Designing an antibody Fv against a ParB/Sulfiredoxin domain-containing protein

Target, a ParB/Sulfiredoxin domain-containing protein from Alphaproteobacteria (possibly one domain of it): MQTLKIKRYRVPVIGLQKHVDPLKGRLWGCDAITEAEIRTAVAARQFETEAWDSASANLQGPSGRDFHIRRVAHFVESGLPNDKHSIQLDLQRQPDGSEIGVMNGNHRIAAAIVRGDAHVEALLYVWDRVDISRLLPGAVET

Starting Fv: VH: EVQLQQSGAELVKPGASVKLSCTASGFTITDYYIHWVKQRPEQGLEWIGRIDPEYGSTKYDPKFQGKATITADTSSNSAYLQLSSLTSEDTAVYYCSREDLPPGLAYWGQGTLVTVSA VL: DIQMTQSPSSLSASLGGKVTITCKASQDIRHFVAWYQHKPGKGPRLLIHYVLVLAPGIPSRFSGSGSGRDYSFSISNLEPEDIATYYCLQRYSGNTFGGGTKLEIK

Modelled complex:
């Protein structure tokens, strides 16, 4: 019988980035997005403030790449709010073989990488026998 | 304490419009998404749509495009659902809900009955 | 657009018994399923989210399981207050309720 605990952590971005890097584009089905492209969008004030609800239509594939750039740029400019859209991480093996899934917060993780943030706040979904210290060294329960 | 207080029951004629309110207390509405859900006894629960009150941006289930309009007023800490061109199929209880992550739609208003009668 | 097919549409069971309700999604919804209880005259009550996580204050006789497209919800040790309609909700892409299951206790 599986058990699941939800716990709030402050997570080092460098450690998280080894498991999850949305800027590589695979998640979104597009070419890799550079930090420079994000910074250019910020300088040009090209922001996407809406989450794409029908993510099905335009968030997957090459046609969604500009949306993702503007969405990441929005969070680079506005910061990472704690109380509307928590970053949520599923600490179990994903179908693609990775050990951490992002339930919510891919654009915010990308923004934290571009901003050079040392940590992000996240809710960790911790299944039984998961060793947080191994997966995310330096993560601290808050 | 987190509460969503909805406006009172409405008795309206076919073809008219109605605007329902959902006033938040215990939190600032711009910090959360607000959702609207339709409940007909024989049809169950249907998600209508949601608003991000911070930016005024909305998403709707396709069945409610053109029927429903969701708005918010940050100064009154309220969200609204407007239903247009009312028919008997719009007779239902309408709920507002605050989205928390997690666990999702956990806070609900008490519901507003809309009765469409000639 | 994701469809949720909930079964059965109605159930009748005895006090102290156990019931199971299922929902099948039209595509993989990656554990983004919640279960609600709805009683006449009240707003929906969240019971379970993310397949198996109990909402605050929900007793452990409620449980959930599943993965991919196939999800189940169970109530054990049925009590009279469990008379209600139950709904699954997918939240992977948009929000889609299942058709509901009316539970009666005889």
């Amino acid at each position: 019988m599986q058990t699941l605990k939800i716990k709030r952590y402050r997570v080092p971005v460098i450690g998280l980035q080894k498991h999850v890097d949305p800027l590589k584009g695979r998640l979104w089905g597009c070419d890799a997005i550079t930090e420079a492209e994000i910074r250019t969008a910020v300088a040009a004030r090209q922001f996407e403030t809406e989450a794409w609800d029908s993510a099905s239509a335009n968030l997957q594939g090459p046609s969604g790449r500009d949306f993702h750039i503007r969405r990441v740029a929005h969070f680079v400019e506005s910061g990472l709010p704690n109380d509307k859209h928590s970053i949520q991480l599923d600490l179990q093996r994903q179908p693609d073989g990775s050990e951490i899934g992002v339930m919510n917060g891919n654009h915010r993780i990308a923004a934290a990488i571009v901003r050079g943030d040392a940590h992000v706040e996240a809710l960790l979904y911790v299944w039984d026998r998961v060793d947080i210290s191994r997966l995310l060294p330096g993560a601290v329960e808050t | 304490e987190v509460q969503l207080q909805q406006s009172g029951a409405e008795l309206v004629k076919p073809g008219a419009s109605v605007k329902l309110s959902c006033t938040a207390s215990g939190f600032t509405i711009t910090d959360y998404y607000i959702h609207w859900v339709k409940q007909r006894p024989e049809q169950g629960l249907e998600w209508i749509g949601r608003i991000d009150p911070e930016y005024g941006s909305t998403k709707y289930d396709p069945k409610f495009q053109g029927k429903a309009t969701i708005t918010a007023d940050t100064s009154s800490n309220s969200a609204y659902l407007q239903l247009s061109s009312l028919t008997s199929e719009d007779t239902a209880v309408y709920y507002c809900s605050r989205e928390d992550l997690p666990p999702g739609l956990a806070y609900w208003g008490q519901g507003t009955l809309v009765t469409v009668s000639a | 657009d994701i469809q949720m097919t909930q079964s059965p549409s109605s159930l009748s069971a005895s006090l102290g018994g156990k019931v199971t309700i299922t929902c099948k999604a039209s595509q993989d919804i990656r554990h983004f399923v919640a279960w609600y209880q709805h009683k006449p005259g009240k707003g929906p009550r969240l019971l379970i989210h993310y397949v198996l996580v109990l909402a605050p204050g929900i007793p452990s006789r409620f449980s959930g399981s599943g993965s991919g497209r196939d999800y189940s919800f169970s109530i054990s040790n049925l009590e009279p207050e469990d008379i209600a309609t139950y709904y699954c909700l997918q939240r992977y892409s948009g929000n889609t309720f299942g058709g509901g299951t009316k539970l009666e206790i005889k």

Antibody residues are marked HC (heavy chain) or LC (light chain), and unmarked residues belong to the target. Numbering runs sequentially along each chain, without an antibody scheme. All structures and binding outcomes here are computed rather than measured.

The site has a loop region and a strand surface. In the loops, target Lys84 forms salt bridges with HC Asp52 and HC Glu54, while HC Tyr33 lies against Lys84 and His85. HC Tyr55 rests on Thr49 and the helical His74, and HC Lys59 pairs with Glu50. The strands present Leu4, Ile6, Asp90, Met103, Tyr125 and Trp127, mainly to CDR-L2. Each mutant is compared with its parent, the best design so far.

Mutant 1. With lysine in place of HC Arg50, predicted affinity is about unchanged, and the parent stays. The arginine only grazes target Ala51, and the lysine finds no lasting partner. HC Glu99 takes over from HC Tyr33 in hydrogen bonding to His85, while HC Lys59 loses its links to Glu50 and Ala51, apparently at little net cost.

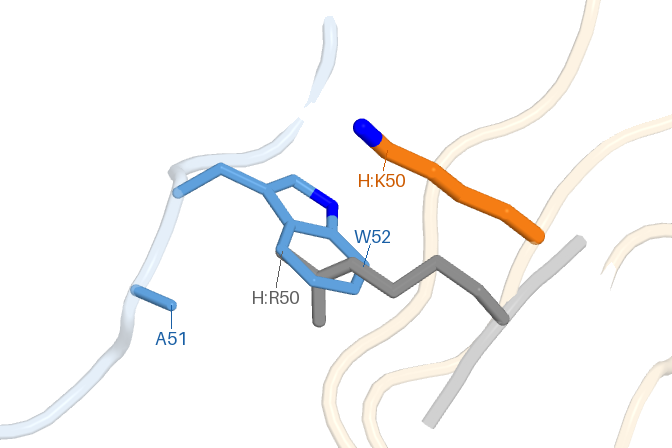
Lysine in place of HC Arg50 near target Ala51 and Trp52, with the old side chain gray, the new one orange and target residues blue. Dashes in these pictures mark polar contacts in a single prediction; the text goes by what most predictions agree on, which may be fewer bonds.

Mutant 2. Serine in place of HC Asp52 makes predicted affinity fall sharply. The aspartate, in CDR-H2, lies against target Lys84 and pairs with its charge. The mutant cannot be placed reliably on the target, plausibly because a short, neutral serine cannot supply that salt bridge.

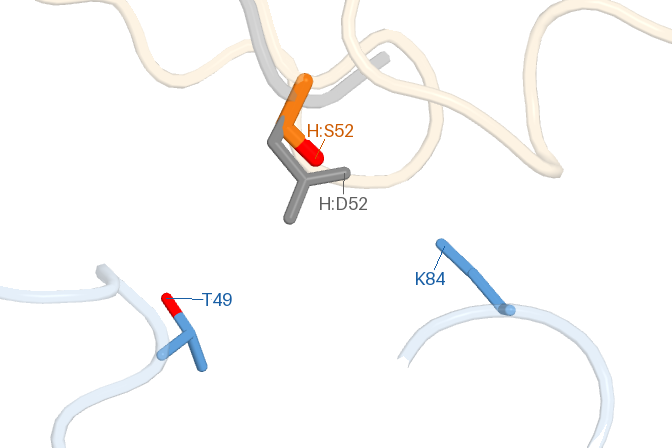
Serine in place of HC Asp52, with target Thr49 and Lys84.

Mutant 3. With threonine in place of HC Tyr33, the Fv is predicted to bind more weakly. This CDR-H1 tyrosine covers target Lys84 and His85 and hydrogen bonds to the latter, whereas threonine scarcely reaches Lys84. The antibody shifts, gaining light-chain contacts but losing CDR-H2 contacts with Glu50, Ala51 and His74. The ring probably helps seat the heavy chain.

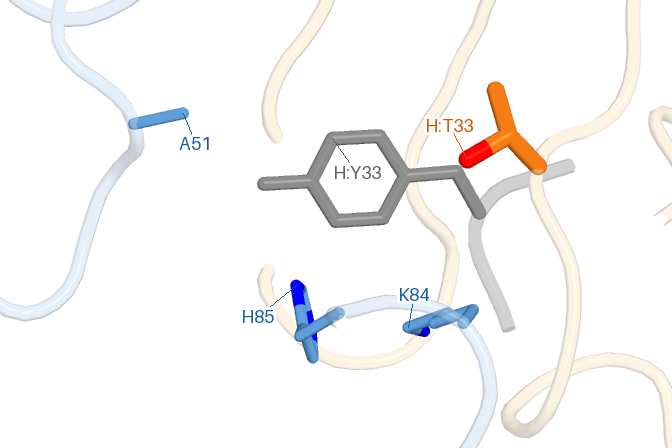
Threonine in place of HC Tyr33, with target Ala51, Lys84 and His85.

Mutant 4. Tryptophan in place of HC Asp31, together with serine in place of HC Tyr55, makes binding far less likely, by the model. In the parent, the aspartate only brushes target Asp83 and Lys84, while the tyrosine rests on Thr49 and His74. No dependable binding arrangement emerges for the mutant. Added bulk, the missing ring or both could be responsible.

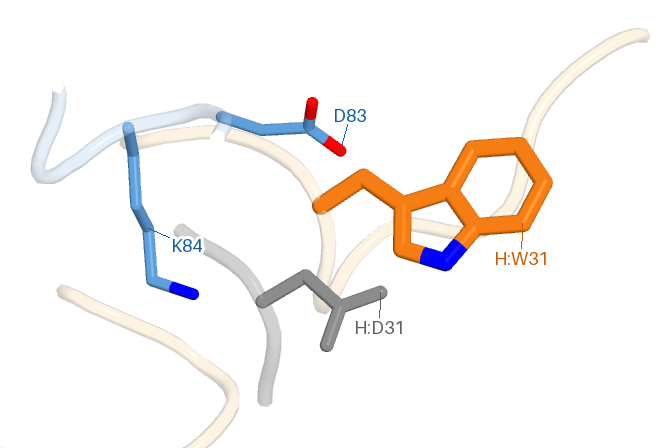
Tryptophan in place of HC Asp31, with target Asp83 and Lys84.

Mutant 5. Alanine in place of LC Val53 leaves predicted affinity about level, so the parent is kept. Valine sits against target Leu4 and Ile6, which the smaller alanine hardly reaches. Nearby light-chain residues pick up contacts with Thr3, Gln92 and Trp127, perhaps offsetting both this loss and that of some polar heavy-chain contacts.

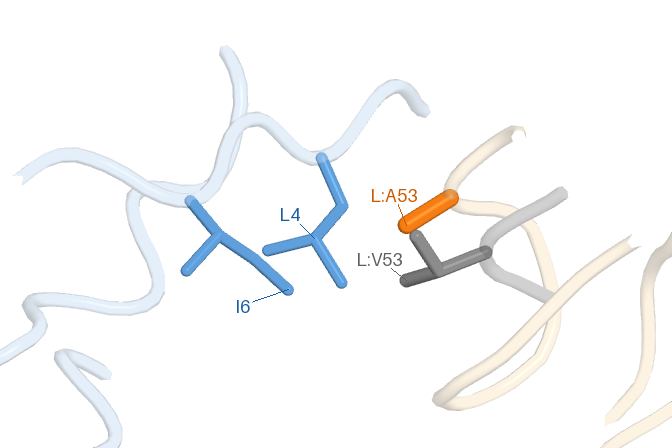
Alanine in place of LC Val53, with target Leu4 and Ile6.

Mutant 6. With isoleucine in place of HC Ser57, the modelled interface deteriorates badly. Serine only skims target Glu50, and isoleucine makes no stable contact. The losses fall on its neighbours: HC Tyr55 leaves Thr49 and His74, and HC Lys59 loses its salt bridge to Glu50. A bulky, branched residue here may disturb how CDR-H2 sits.

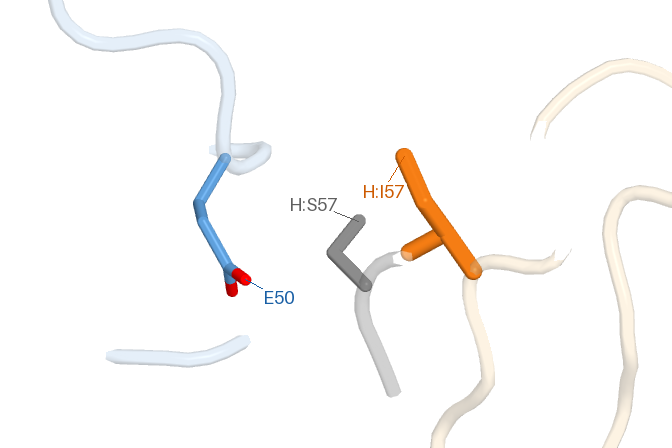
Isoleucine in place of HC Ser57, with target Glu50.

Mutant 7. With tyrosine in place of LC His31 and isoleucine in place of LC Val53, predicted affinity rises. The histidine hardly meets target Gln92, but tyrosine lies against both Gln92 and Trp127. Isoleucine keeps Leu4 and Ile6 and extends to Tyr125. Fuller coverage of this largely hydrophobic surface seems to outweigh lost heavy-chain contacts with His85 and Glu50. Neither substitution can be credited alone, and both pass into the new parent.

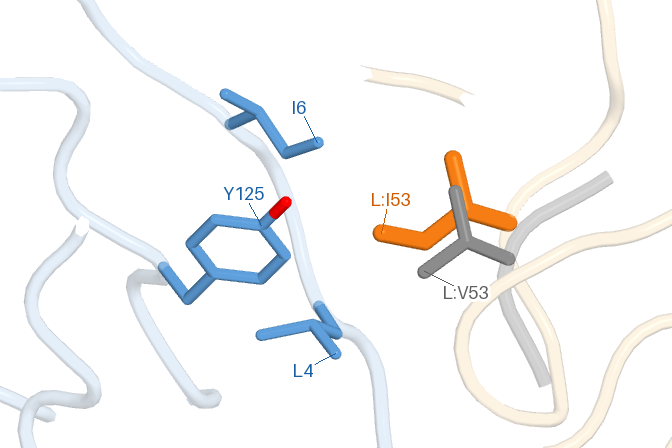
Isoleucine in place of LC Val53, with target Leu4, Ile6 and Tyr125.

Mutant 8. Alanine in place of HC Tyr32 lowers predicted affinity. Either residue makes only glancing contact with target Lys84. Elsewhere, HC Leu101 gains contact with Lys84 and LC Arg30 leaves Pro95. These changes do not clearly explain the result, though the ring may support the shape of CDR-H1.

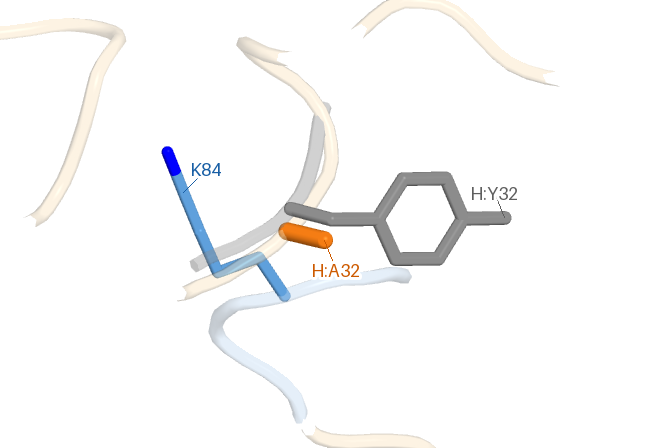
Alanine in place of HC Tyr32, with target Lys84.

Mutant 9. Glutamine in place of HC Asp52 and leucine in place of LC Arg30 give an Fv predicted to bind far more weakly. In the parent, these positions meet target Lys84 and Pro95 respectively; the mutant has no trustworthy placement. Losing the charge beside Lys84 is a likely cause, given mutant 2, but the leucine may contribute.

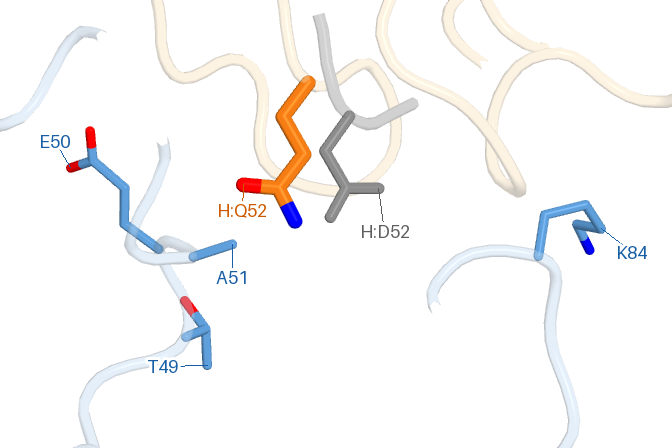
Glutamine in place of HC Asp52, with target Thr49, Glu50, Ala51 and Lys84.

Mutant 10. With valine in place of HC Tyr55, the modelled interface deteriorates. Tyrosine spans target Thr49 and His74, while valine just brushes Thr49. The heavy chain gains packing against His85, but LC Tyr31 loses Trp127. Hydrophobic character without the ring's reach appears insufficient here.

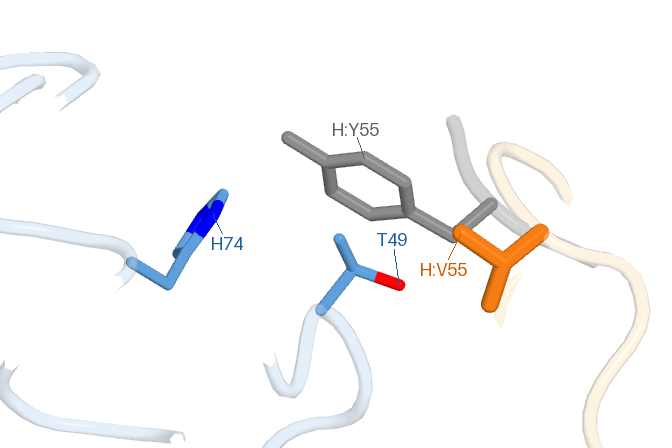
Valine in place of HC Tyr55, with target Thr49 and His74.

Mutant 11. With valine in place of HC Leu101, the Fv is predicted to bind more tightly and becomes the parent. This CDR-H3 leucine skims target Lys84, Ser86, Gln88, Asn104 and Leu123 without settling against any. Valine makes firm contact with Asp83 and Gln88, suggesting that a compact side chain fits this mostly polar spot better.

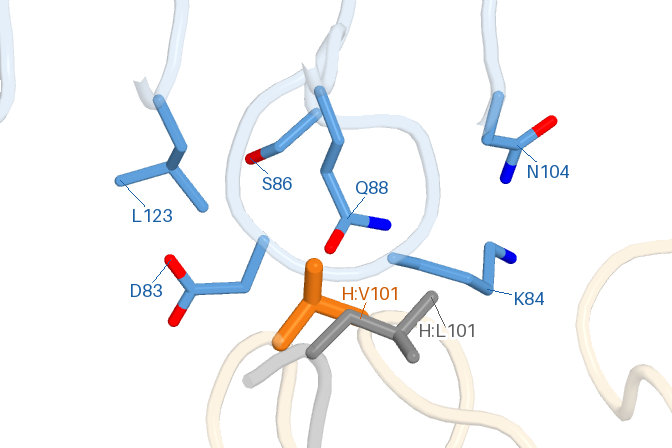
Valine in place of HC Leu101, with target Asp83, Lys84, Ser86, Gln88, Asn104 and Leu123.

Mutant 12. Phenylalanine in place of HC Asp52 brings a steep fall in predicted affinity. The salt bridge to target Lys84 is no longer possible, and the antibody's position becomes uncertain. Small, polar and aromatic neutral replacements have now all appeared in much poorer mutants, which points to a need for the negative charge.

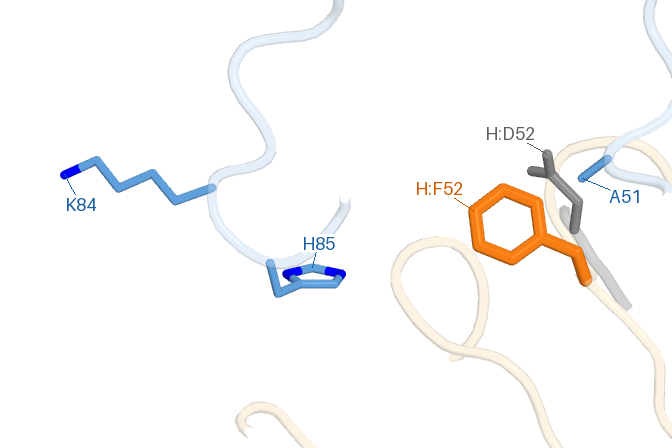
Phenylalanine in place of HC Asp52, with target Ala51, Lys84 and His85.

Mutant 13. Glycine in place of LC Tyr50 leaves the Fv much less likely to bind, by the model. The tyrosine nestles against target Leu4, Met103 and Tyr125 and hydrogen bonds to Asp90, matching a hydrophobic patch with a polar edge. Glycine retains only a faint touch on Leu4. LC Tyr31 takes up Asp90 and Met103, but apparently cannot make up for the missing ring.

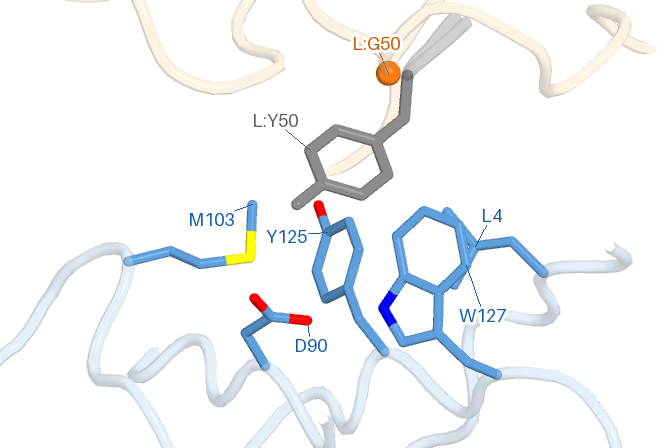
Glycine in place of LC Tyr50, with target Leu4, Asp90, Met103, Tyr125 and Trp127.

Mutant 14. With asparagine in place of HC Tyr55, predicted affinity falls. Like valine, asparagine loses target His74 and scarcely meets Thr49. A polar and a nonpolar replacement thus behave alike, suggesting that the size and flat face of tyrosine are what count.

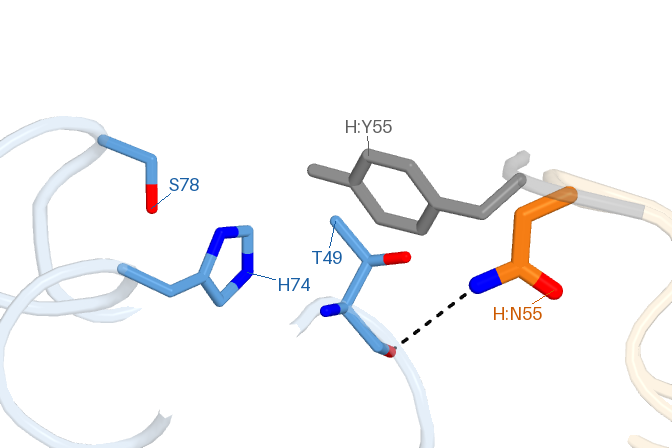
Asparagine in place of HC Tyr55, with target Thr49, His74 and Ser78.

Mutant 15. Lysine in place of HC Arg50 is tried on the current parent, and the modelled interface improves, so the substitution is kept. Both side chains merely graze target Ala51, making an indirect effect likely. HC Tyr33 regains packing against His85, and HC Ser57 hydrogen bonds to the backbone and side chain of Thr49, although HC Lys59 loses a salt bridge to Asp53 and HC Pro102 leaves Leu123. The same substitution is neutral in mutant 1, so its value seems to depend on the surrounding design.

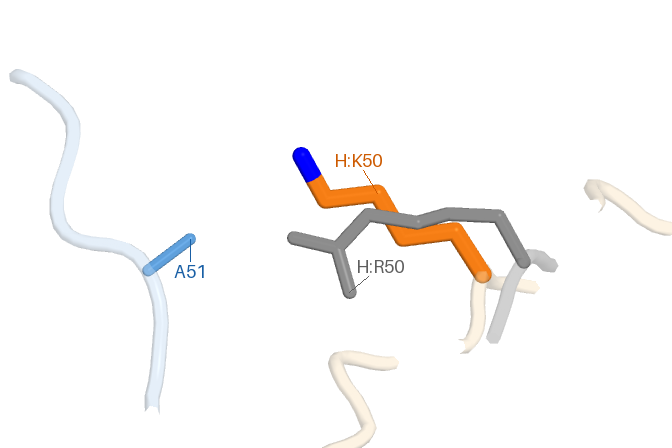
Lysine in place of HC Arg50, with target Ala51.

Mutant 16. Histidine in place of LC Tyr92 leaves predicted affinity essentially unchanged, and the parent stands. Either ring at this CDR-L3 position only brushes target Ser54, consistent with a peripheral role. HC Lys59 gains packing against Ala51, while LC Arg30 loses Pro95.

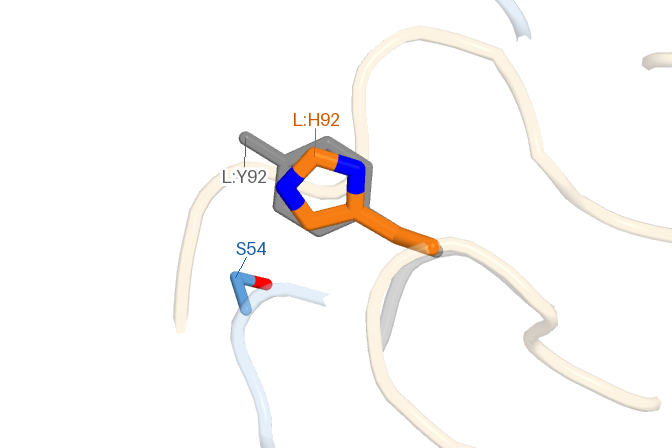
Histidine in place of LC Tyr92, with target Ser54.

The best design overall is mutant 15: VH: EVQLQQSGAELVKPGASVKLSCTASGFTITDYYIHWVKQRPEQGLEWIGKIDPEYGSTKYDPKFQGKATITADTSSNSAYLQLSSLTSEDTAVYYCSREDVPPGLAYWGQGTLVTVSA VL: DIQMTQSPSSLSASLGGKVTITCKASQDIRYFVAWYQHKPGKGPRLLIHYVLILAPGIPSRFSGSGSGRDYSFSISNLEPEDIATYYCLQRYSGNTFGGGTKLEIK

It carries tyrosine in place of LC His31, isoleucine in place of LC Val53, valine in place of HC Leu101 and lysine in place of HC Arg50. It is predicted to bind far more tightly than the starting Fv, and its interface is modelled with confidence.

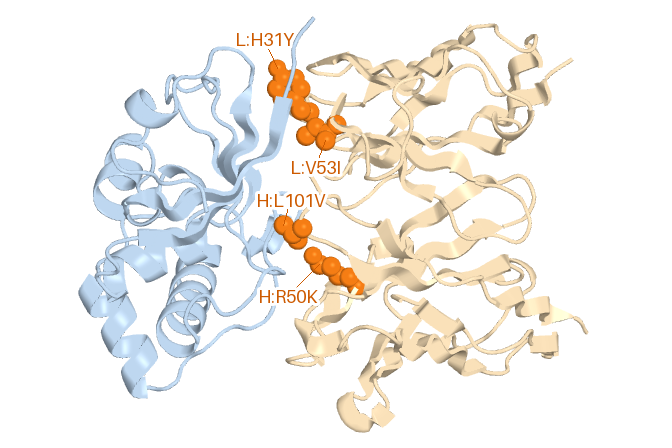
The final complex, with the target pale blue, the antibody pale orange and side chains that differ from the start as orange spheres.

At the target's loops, the predictions favor an acidic and aromatic setting for Lys84: aspartate at HC 52, accompanied by HC Glu54, and tyrosine at HC 33. They also favor a large ring at HC 55 to span Thr49 and His74, a small hydrogen-bonding serine at HC 57 and a compact valine at HC 101 against Gln88. Lysine at HC 50 helps in the improved background.

On the strands, they favor tyrosine at LC 50, covering Leu4, Met103 and Tyr125 while hydrogen bonding to Asp90, along with the combination of LC Tyr31 and LC Ile53. They argue against neutral residues at HC 52, branched bulk at HC 57, and small replacements for the tyrosines at HC 33, HC 55 and LC 50, or even at HC 32, which hardly meets the target.